Scientist: The target is the large polyvalent protein associated domain-containing protein from Eubacteriales.

Target sequence: METGELFLETLHVKDEAGVERSFDYYILLEHLELEGYSGESYGVKIEEKETGEVAIAPDVTCRSSVIYQLAQTLLLHQVTPCTLVDVIQDWLS

Starting minibinder: MNNSTDDISDEEIREIIRRIFKKAEKMNRKNEKKGNKEAKILYEILESLYERLERLLDADDEKYQHKIHRVFVLLLKAFKKFRELVAAQ

This is the structural model for those sequences.
Amino acid sequence: METGELFLETLHVKDEAGVERSFDYYILLEHLELEGYSGESYGVKIEEKETGEVAIAPDVTCRSSVIYQLAQTLLLHQVTPCTLVDVIQDWLS
Amino acid sequence: MNNSTDDISDEEIREIIRRIFKKAEKMNRKNEKKGNKEAKILYEILESLYERLERLLDADDEKYQHKIHRVFVLLLKAFKKFRELVAAQ
């Protein structure tokens, strides 16, 4: 099975109490070969390093350029695991 | 020939999903004789995704492109699972 994760960047922030929080952003991919079609399914994952909290939005698009732009937007807006799925749903609407 | 996902056109998507759904219908008729409930449910999901994707493609509106690509990958994944379930019998 051809699946993988591509690490993008670690976001470093401080919460309201001044506590350091670190979030790793990944692009997820899965190769699909079906009925003469060969391509990738892309998603995103955000993991908080200190707690191990993880959120995954799989199967967002088949286009690598689109998922990369989406991931950069998630980073710019400092999206965290708890809000990831809602942000993706809003992006798709 | 294989199609690339990065530049896949709406026409290519339409050709692929029609080929997939035609095959899924044939496989579903065989599955009905065996009574696999999980496979039947997944076929209904495939049909729903297929119909939705055809409607999005028929709208021919660029604002639906992200949704088209999302529903397309969901359809692909659903068909992969359906094929596995039917083959396991």

All structures and outcomes here are computed predictions, not measurements.

The first variant combines Asn3→Met and Lys77→Asn. Binder Asn3 grazes target Gly36, Tyr37 and Ser38, while Lys77, on helix 3, rests against target Leu32 and forms salt bridges with Glu30 and Asp59. What happens?

Colleague: The pair is predicted to diminish binding. Met3 only brushes target Ser64. Asn77 still touches target Leu32, but hydrogen bonds replace the salt bridges. The missing positive charge is a plausible cause, though the mutations are not separated.

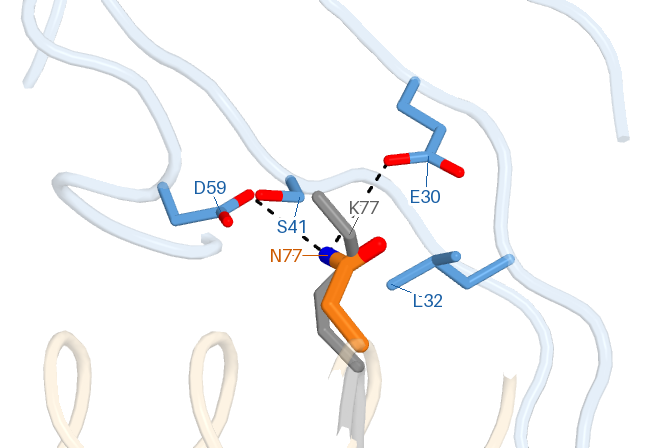
Lys77→Asn, with the old side chain gray, the new one orange, and target Glu30, Leu32, Ser41 and Asp59 blue. Throughout, dashed lines are the polar contacts of just the one model drawn; only those that persist from model to model count as bonds in the text.

Scientist: What about Lys77→His alone, between those same target acids?

Colleague: Predicted affinity decreases sharply. His77 touches target Glu30 and hydrogen-bonds to Asp59, but the salt bridges and the Leu32 contact disappear. Shorter and mostly uncharged, histidine probably cannot serve both acids as lysine does.

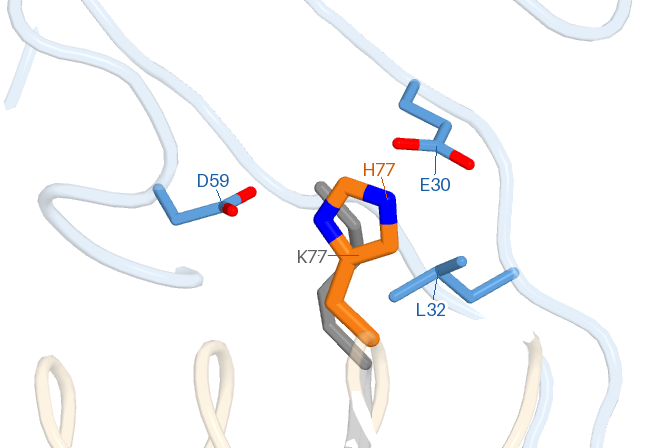
Lys77→His beside target Glu30, Leu32 and Asp59.

Scientist: On helix 3, Leu76 nestles against target Leu32, Leu34 and Tyr37, and Arg83 pairs with target Glu35. How does Leu76→Asp with Arg83→Lys fare?

Colleague: It is a large predicted loss, and no reliable binding arrangement emerges. Lysine preserves the charge at position 83, so the likelier culprit is the aspartate, which would be costly to bury against a hydrophobic patch.

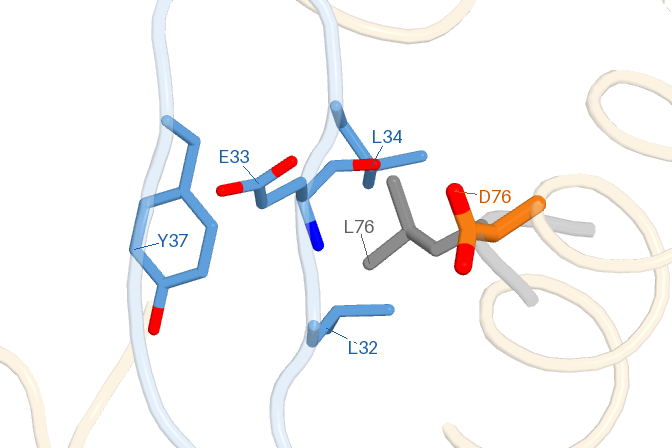
Leu76→Asp with target Leu32, Glu33, Leu34 and Tyr37.

Scientist: Binder Phe72, a turn away, also lies against target Tyr37. What does Phe72→Gln do?

Colleague: That variant is far less likely to bind, by the model. Gln72 still meets target Tyr37. Elsewhere, binder His66 and His69 gain hydrogen bonds, while Asp6 loses its bonds to target Arg63 and Ser64. A flexible polar amide seems a poor substitute for an aromatic ring against the tyrosine.

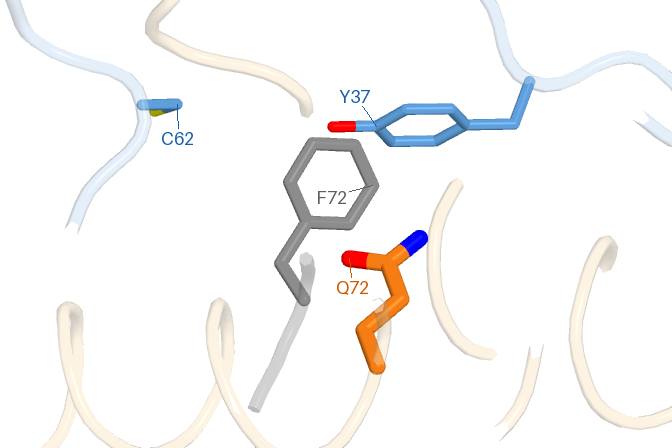
Phe72→Gln near target Tyr37 and Cys62.

Scientist: Suppose Leu74→Phe comes with Lys77→Pro. Leu74 only skims target Asp59, whereas Lys77 bridges that acid and Glu30.

Colleague: Predicted affinity decreases greatly, and the model cannot place the binder with confidence. Proline removes the charge and may also distort helix 3. The phenylalanine's own effect remains unknown.

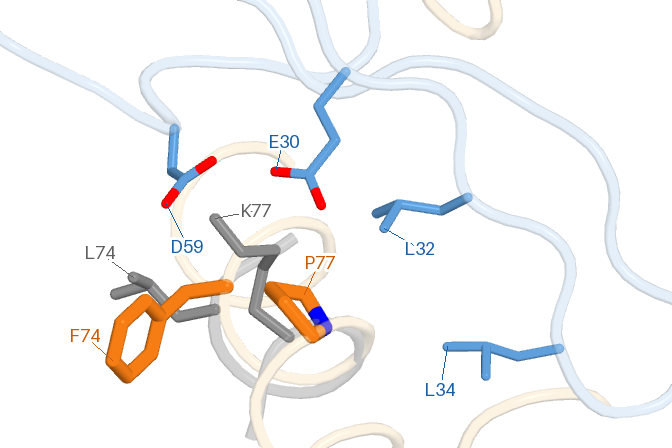
Lys77→Pro and Leu74→Phe, overlaid on the baseline pose, with target Glu30, Leu32, Leu34 and Asp59.

Scientist: Arg70, also on helix 3, hydrogen-bonds to the target backbone at Pro58 and Asp59 and lies along Val60 and Leu92. What follows from Arg70→Glu?

Colleague: A large predicted loss, with no trustworthy pose to inspect. Glutamate cannot donate hydrogen bonds to backbone carbonyls, and target Asp59 probably repels it.

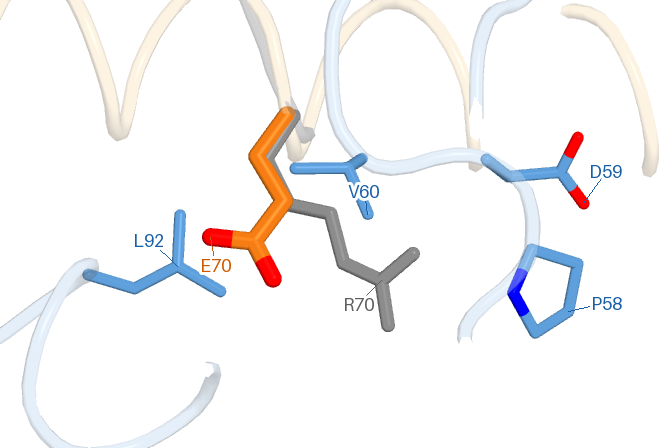
Arg70→Glu, overlaid on the baseline pose, with target Pro58, Asp59, Val60 and Leu92.

Scientist: In the binder's N-terminal loop, Ile8 touches target Tyr37, and its backbone hydrogen-bonds to target Arg63. And Ile8→Asp?

Colleague: It is predicted to diminish binding severely. Asp8 has no lasting target contact, and the binder shifts, losing Asp6's hydrogen bonds and gaining others through Gln65, His66 and His69. Hydrophobic contact with target Tyr37 may help keep the loop seated.

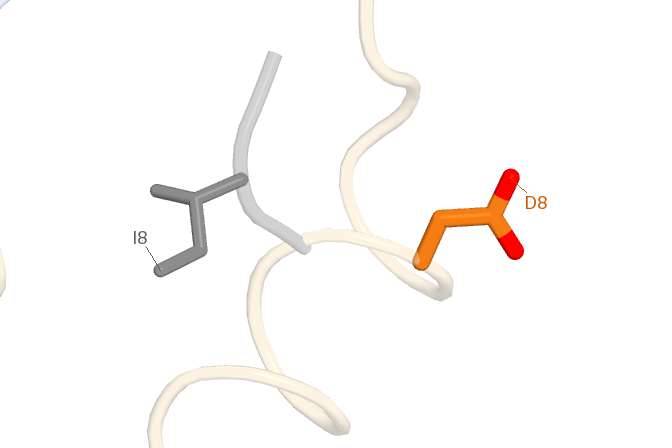
Ile8→Asp, with the baseline binder overlaid on the variant's pose.

Scientist: Take Asp6→Glu with Arg70→Lys. Asp6 hydrogen-bonds to target Arg63 and Ser64, and Arg70 to the backbone of target Pro58 and Asp59.

Colleague: Predicted binding is about the same. Glu6 makes no stable contact, but Lys70 reproduces arginine's backbone bonds and its packing against target Asp59, Val60 and Leu92. This suggests that either long, positive donor suits position 70, and that Asp6's bonds are dispensable.

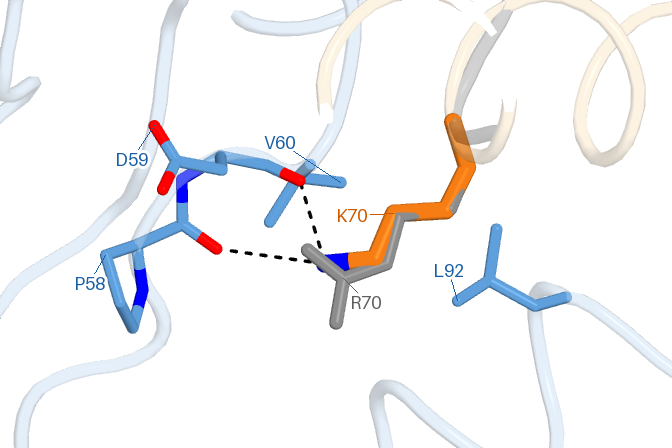
Arg70→Lys beside target Pro58, Asp59, Val60 and Leu92.

Scientist: Binder Asp7, in the loop, hardly reaches target Arg63. What comes of Asp7→Glu?

Colleague: Predicted affinity holds level, so the baseline stays. The longer Glu7 forms a salt bridge with target Arg63, but the cost of shedding water and fixing a flexible side chain may cancel its value.

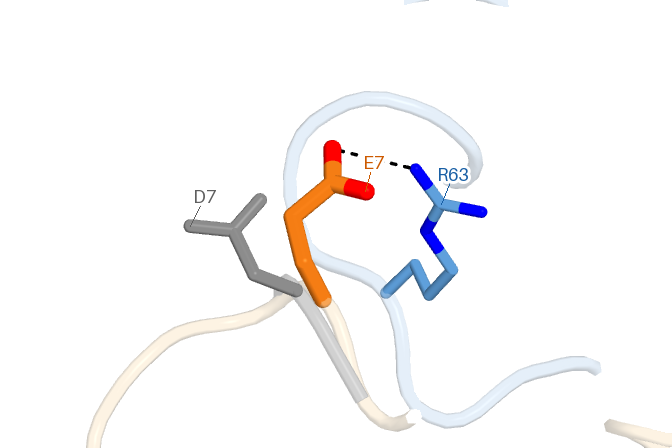
Asp7→Glu with target Arg63.

Scientist: How about Asn3→Phe with His66→Glu? Asn3 grazes the target around Tyr37, and His66, on helix 3, sits against target Val66 and Trp91.

Colleague: By the model, this variant is much less likely to bind. Phe3 finds no steady partner. Glu66 abandons histidine's contacts for a hydrogen bond to target Thr61 and a salt bridge with Arg63, and binder Asp6 loses its bonds. Leaving target Trp91 may be costly, although neither mutation is isolated.

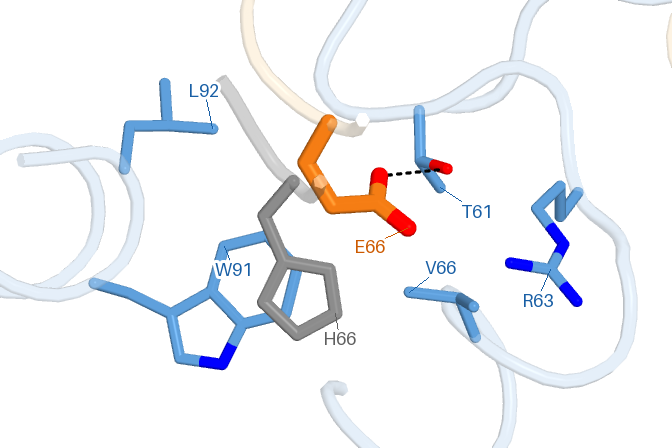
His66→Glu among target Thr61, Arg63, Val66, Trp91 and Leu92.

Scientist: And Asn3→His by itself, at that lightly touching loop position?

Colleague: There is no appreciable predicted change. His3 has no persistent contact, and binder Ile8 loses its backbone bond to target Arg63. Neither that bond nor Asn3's light contact appears essential.

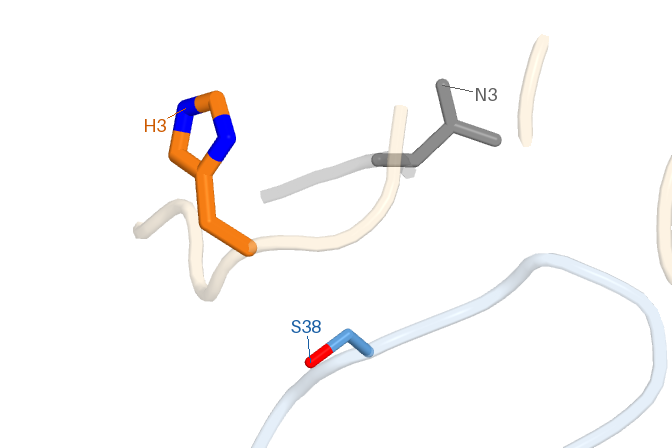
Asn3→His near target Ser38, with the baseline binder overlaid on the variant's pose.

Scientist: Back at binder His66, against target Val66 and Trp91, what does His66→Arg do?

Colleague: It is predicted to boost binding, and this variant becomes the baseline. Arg66 gives up target Val66 but stays against Trp91 and hydrogen-bonds to its backbone. Arginine's reach probably lets it pack and donate a bond at once. Binder Ile8's backbone bond is again absent.

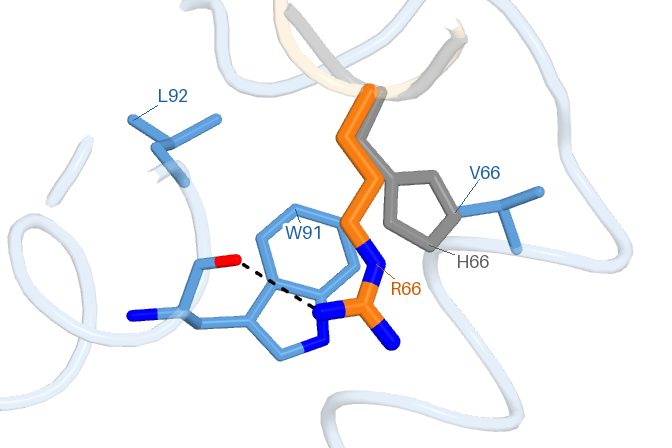
His66→Arg beside target Val66, Trp91 and Leu92.

Scientist: With Arg66 in place, consider His69→Asp and Phe79→Tyr on helix 3. His69 contacts target Cys62 and Arg63, and Phe79 leans on target Glu35.

Colleague: Predicted affinity increases, and both mutations join the baseline. Asp69 keeps those contacts, adds target Thr61 and forms a salt bridge with Arg63. Tyr79 touches target Leu34 and hydrogen-bonds to Glu35, and binder Ile8 regains its backbone bond. Each mutation adds a complementary polar group without sacrificing packing, so either or both could be responsible.

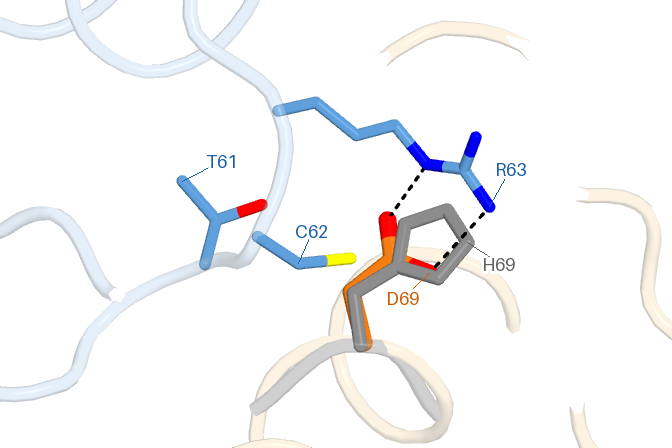
His69→Asp with target Thr61, Cys62 and Arg63.

Scientist: What of Arg70→Tyr with Lys80→Asn? Arg70 bonds to the target backbone at Pro58 and Asp59, while Lys80 pairs with target Glu30 and touches Leu34.

Colleague: That gives a predicted loss. Tyr70 still lies against target Asp59, Val60 and Leu92, and Asn80 against target Leu34, but the backbone bonds and the salt bridge are gone. Packing alone apparently cannot replace them, though the blame cannot be divided.

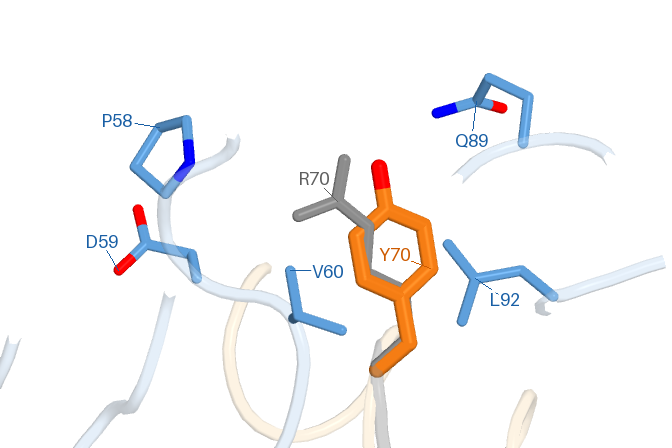
Arg70→Tyr among target Pro58, Asp59, Val60, Gln89 and Leu92.

Scientist: In this baseline, Asn3 has no stable partner, and Ile8 contacts target Tyr37 and Arg63. How do Asn3→Val and Ile8→Val compare?

Colleague: The variant is about as likely to bind, by the model, and is not kept. Val3 stays free, while Val8 preserves both contacts. Set beside the aspartate result, this suggests that position 8 needs hydrophobic character more than an exact size.

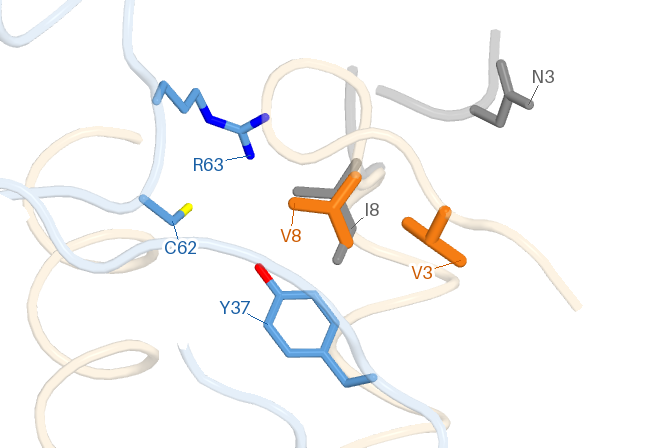
Ile8→Val and Asn3→Val with target Tyr37, Cys62 and Arg63.

Scientist: Binder Asn2 also lacks a regular target contact. Does Asn2→Ile matter?

Colleague: Predicted binding is essentially unchanged. Ile2 merely brushes target Ser64, probably burying too little surface to help.

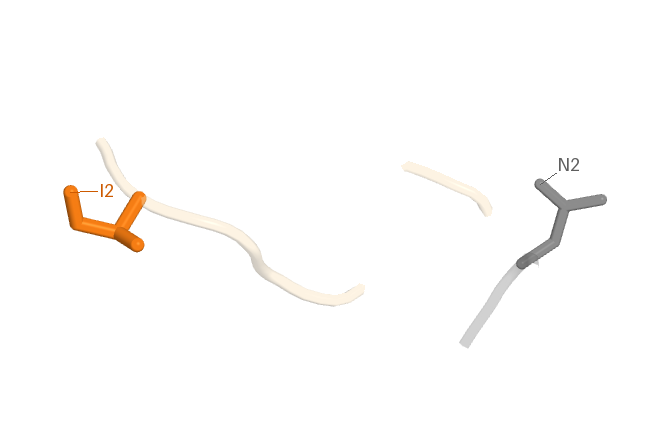
Asn2→Ile, with the baseline binder overlaid on the variant's pose.

Scientist: On helix 3, Val73 fits against target Ser41, Asp59 and Cys62, and Leu74 skims target Asp59. What happens with Val73→Ala and Leu74→Tyr?

Colleague: Together they are predicted to diminish binding greatly. Both new residues contact target Asp59, but Ala73 no longer reaches target Ser41 or Cys62. Trimming valine may leave a gap in the middle of the interface, though the bulky tyrosine could contribute too.

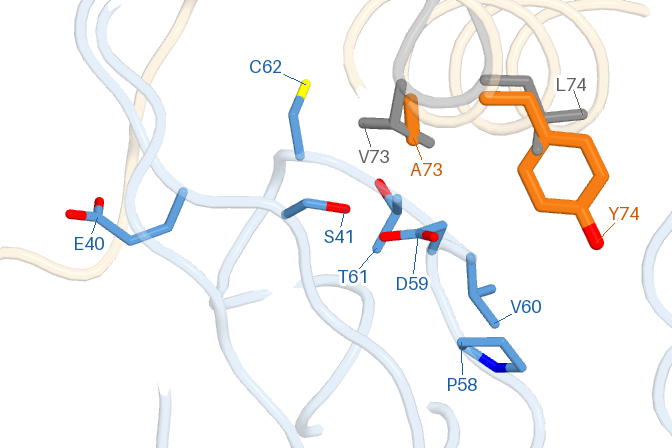
Val73→Ala and Leu74→Tyr with target residues including Ser41, Asp59 and Cys62.

Scientist: In the loop, Thr5 touches target Gly39, and Asp6 hydrogen-bonds to target Arg63, Ser64 and Ser65. What about Thr5→Asn with Asp6→Thr?

Colleague: Predicted affinity stays roughly where it is, although neither new residue holds a target contact. As with Asp6→Glu, this stretch seems to contribute little, perhaps because ordering a flexible end offsets what its bonds provide.

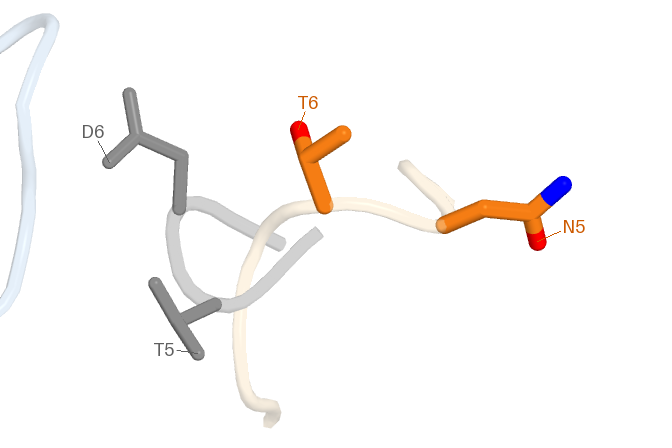
Asp6→Thr and Thr5→Asn, with the baseline binder overlaid on the variant's pose.

Scientist: And Thr5→Gly alone, replacing the residue against target Gly39?

Colleague: The prediction is neutral, leaving the baseline intact. Gly5 makes only glancing contact with target Tyr37, Gly39, Cys62 and Arg63, so a side chain here appears unnecessary.

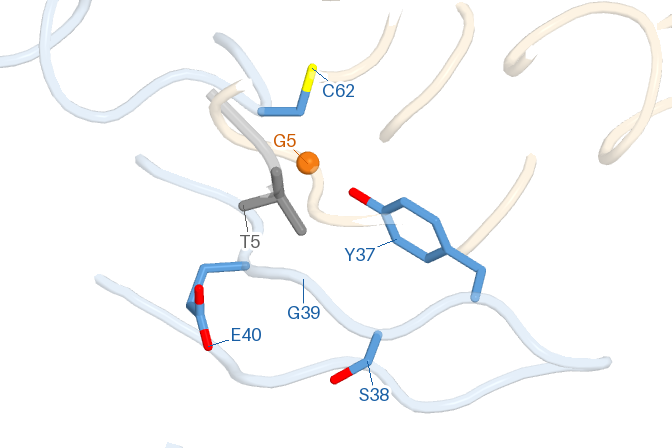
Thr5→Gly near target Tyr37, Ser38, Gly39, Glu40 and Cys62.

Scientist: Which design comes out best overall?

Colleague: The one carrying His66→Arg, His69→Asp and Phe79→Tyr. It shows a large predicted gain over the start, and its interface is modelled with confidence.

Final sequence: MNNSTDDISDEEIREIIRRIFKKAEKMNRKNEKKGNKEAKILYEILESLYERLERLLDADDEKYQRKIDRVFVLLLKAYKKFRELVAAQ

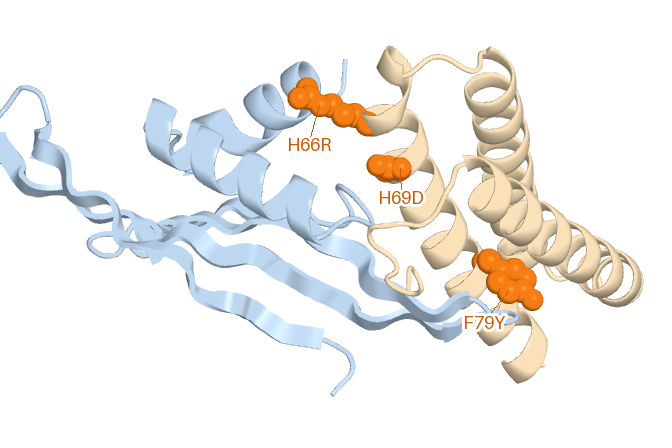
The final complex, with the target pale blue, the binder pale orange, and side chains that differ from the start as orange spheres.

Scientist: So what does this target want from a binder?

Colleague: The predictions favor an interface carried by helix 3, with a hydrophobic center. That means an aromatic Phe72 against target Tyr37, Leu76 against target Leu32, Leu34 and Tyr37, and probably valine's bulk at position 73. In the loop, isoleucine or valine at position 8 also covers target Tyr37.

Around that center, they favor complementary polar side chains. Lys77 spans target Glu30 and Asp59, with Lys80 sharing the first acid. Arginine or lysine at position 70 bonds to the target backbone at Pro58 and Asp59, and Arg66 does likewise at target Trp91. Asp69 facing target Arg63 and Tyr79 facing target Glu35 are favored as a pair.

They disfavor acids at binder positions 8 and 70, and probably at 66 and 76, as well as glutamine at 72 and giving up Lys77, especially for histidine or a likely helix-breaking proline. Binder positions 2, 3, 5, 6 and 7 tolerate substitutions, but contacts gained or lost there seem to do little for predicted binding.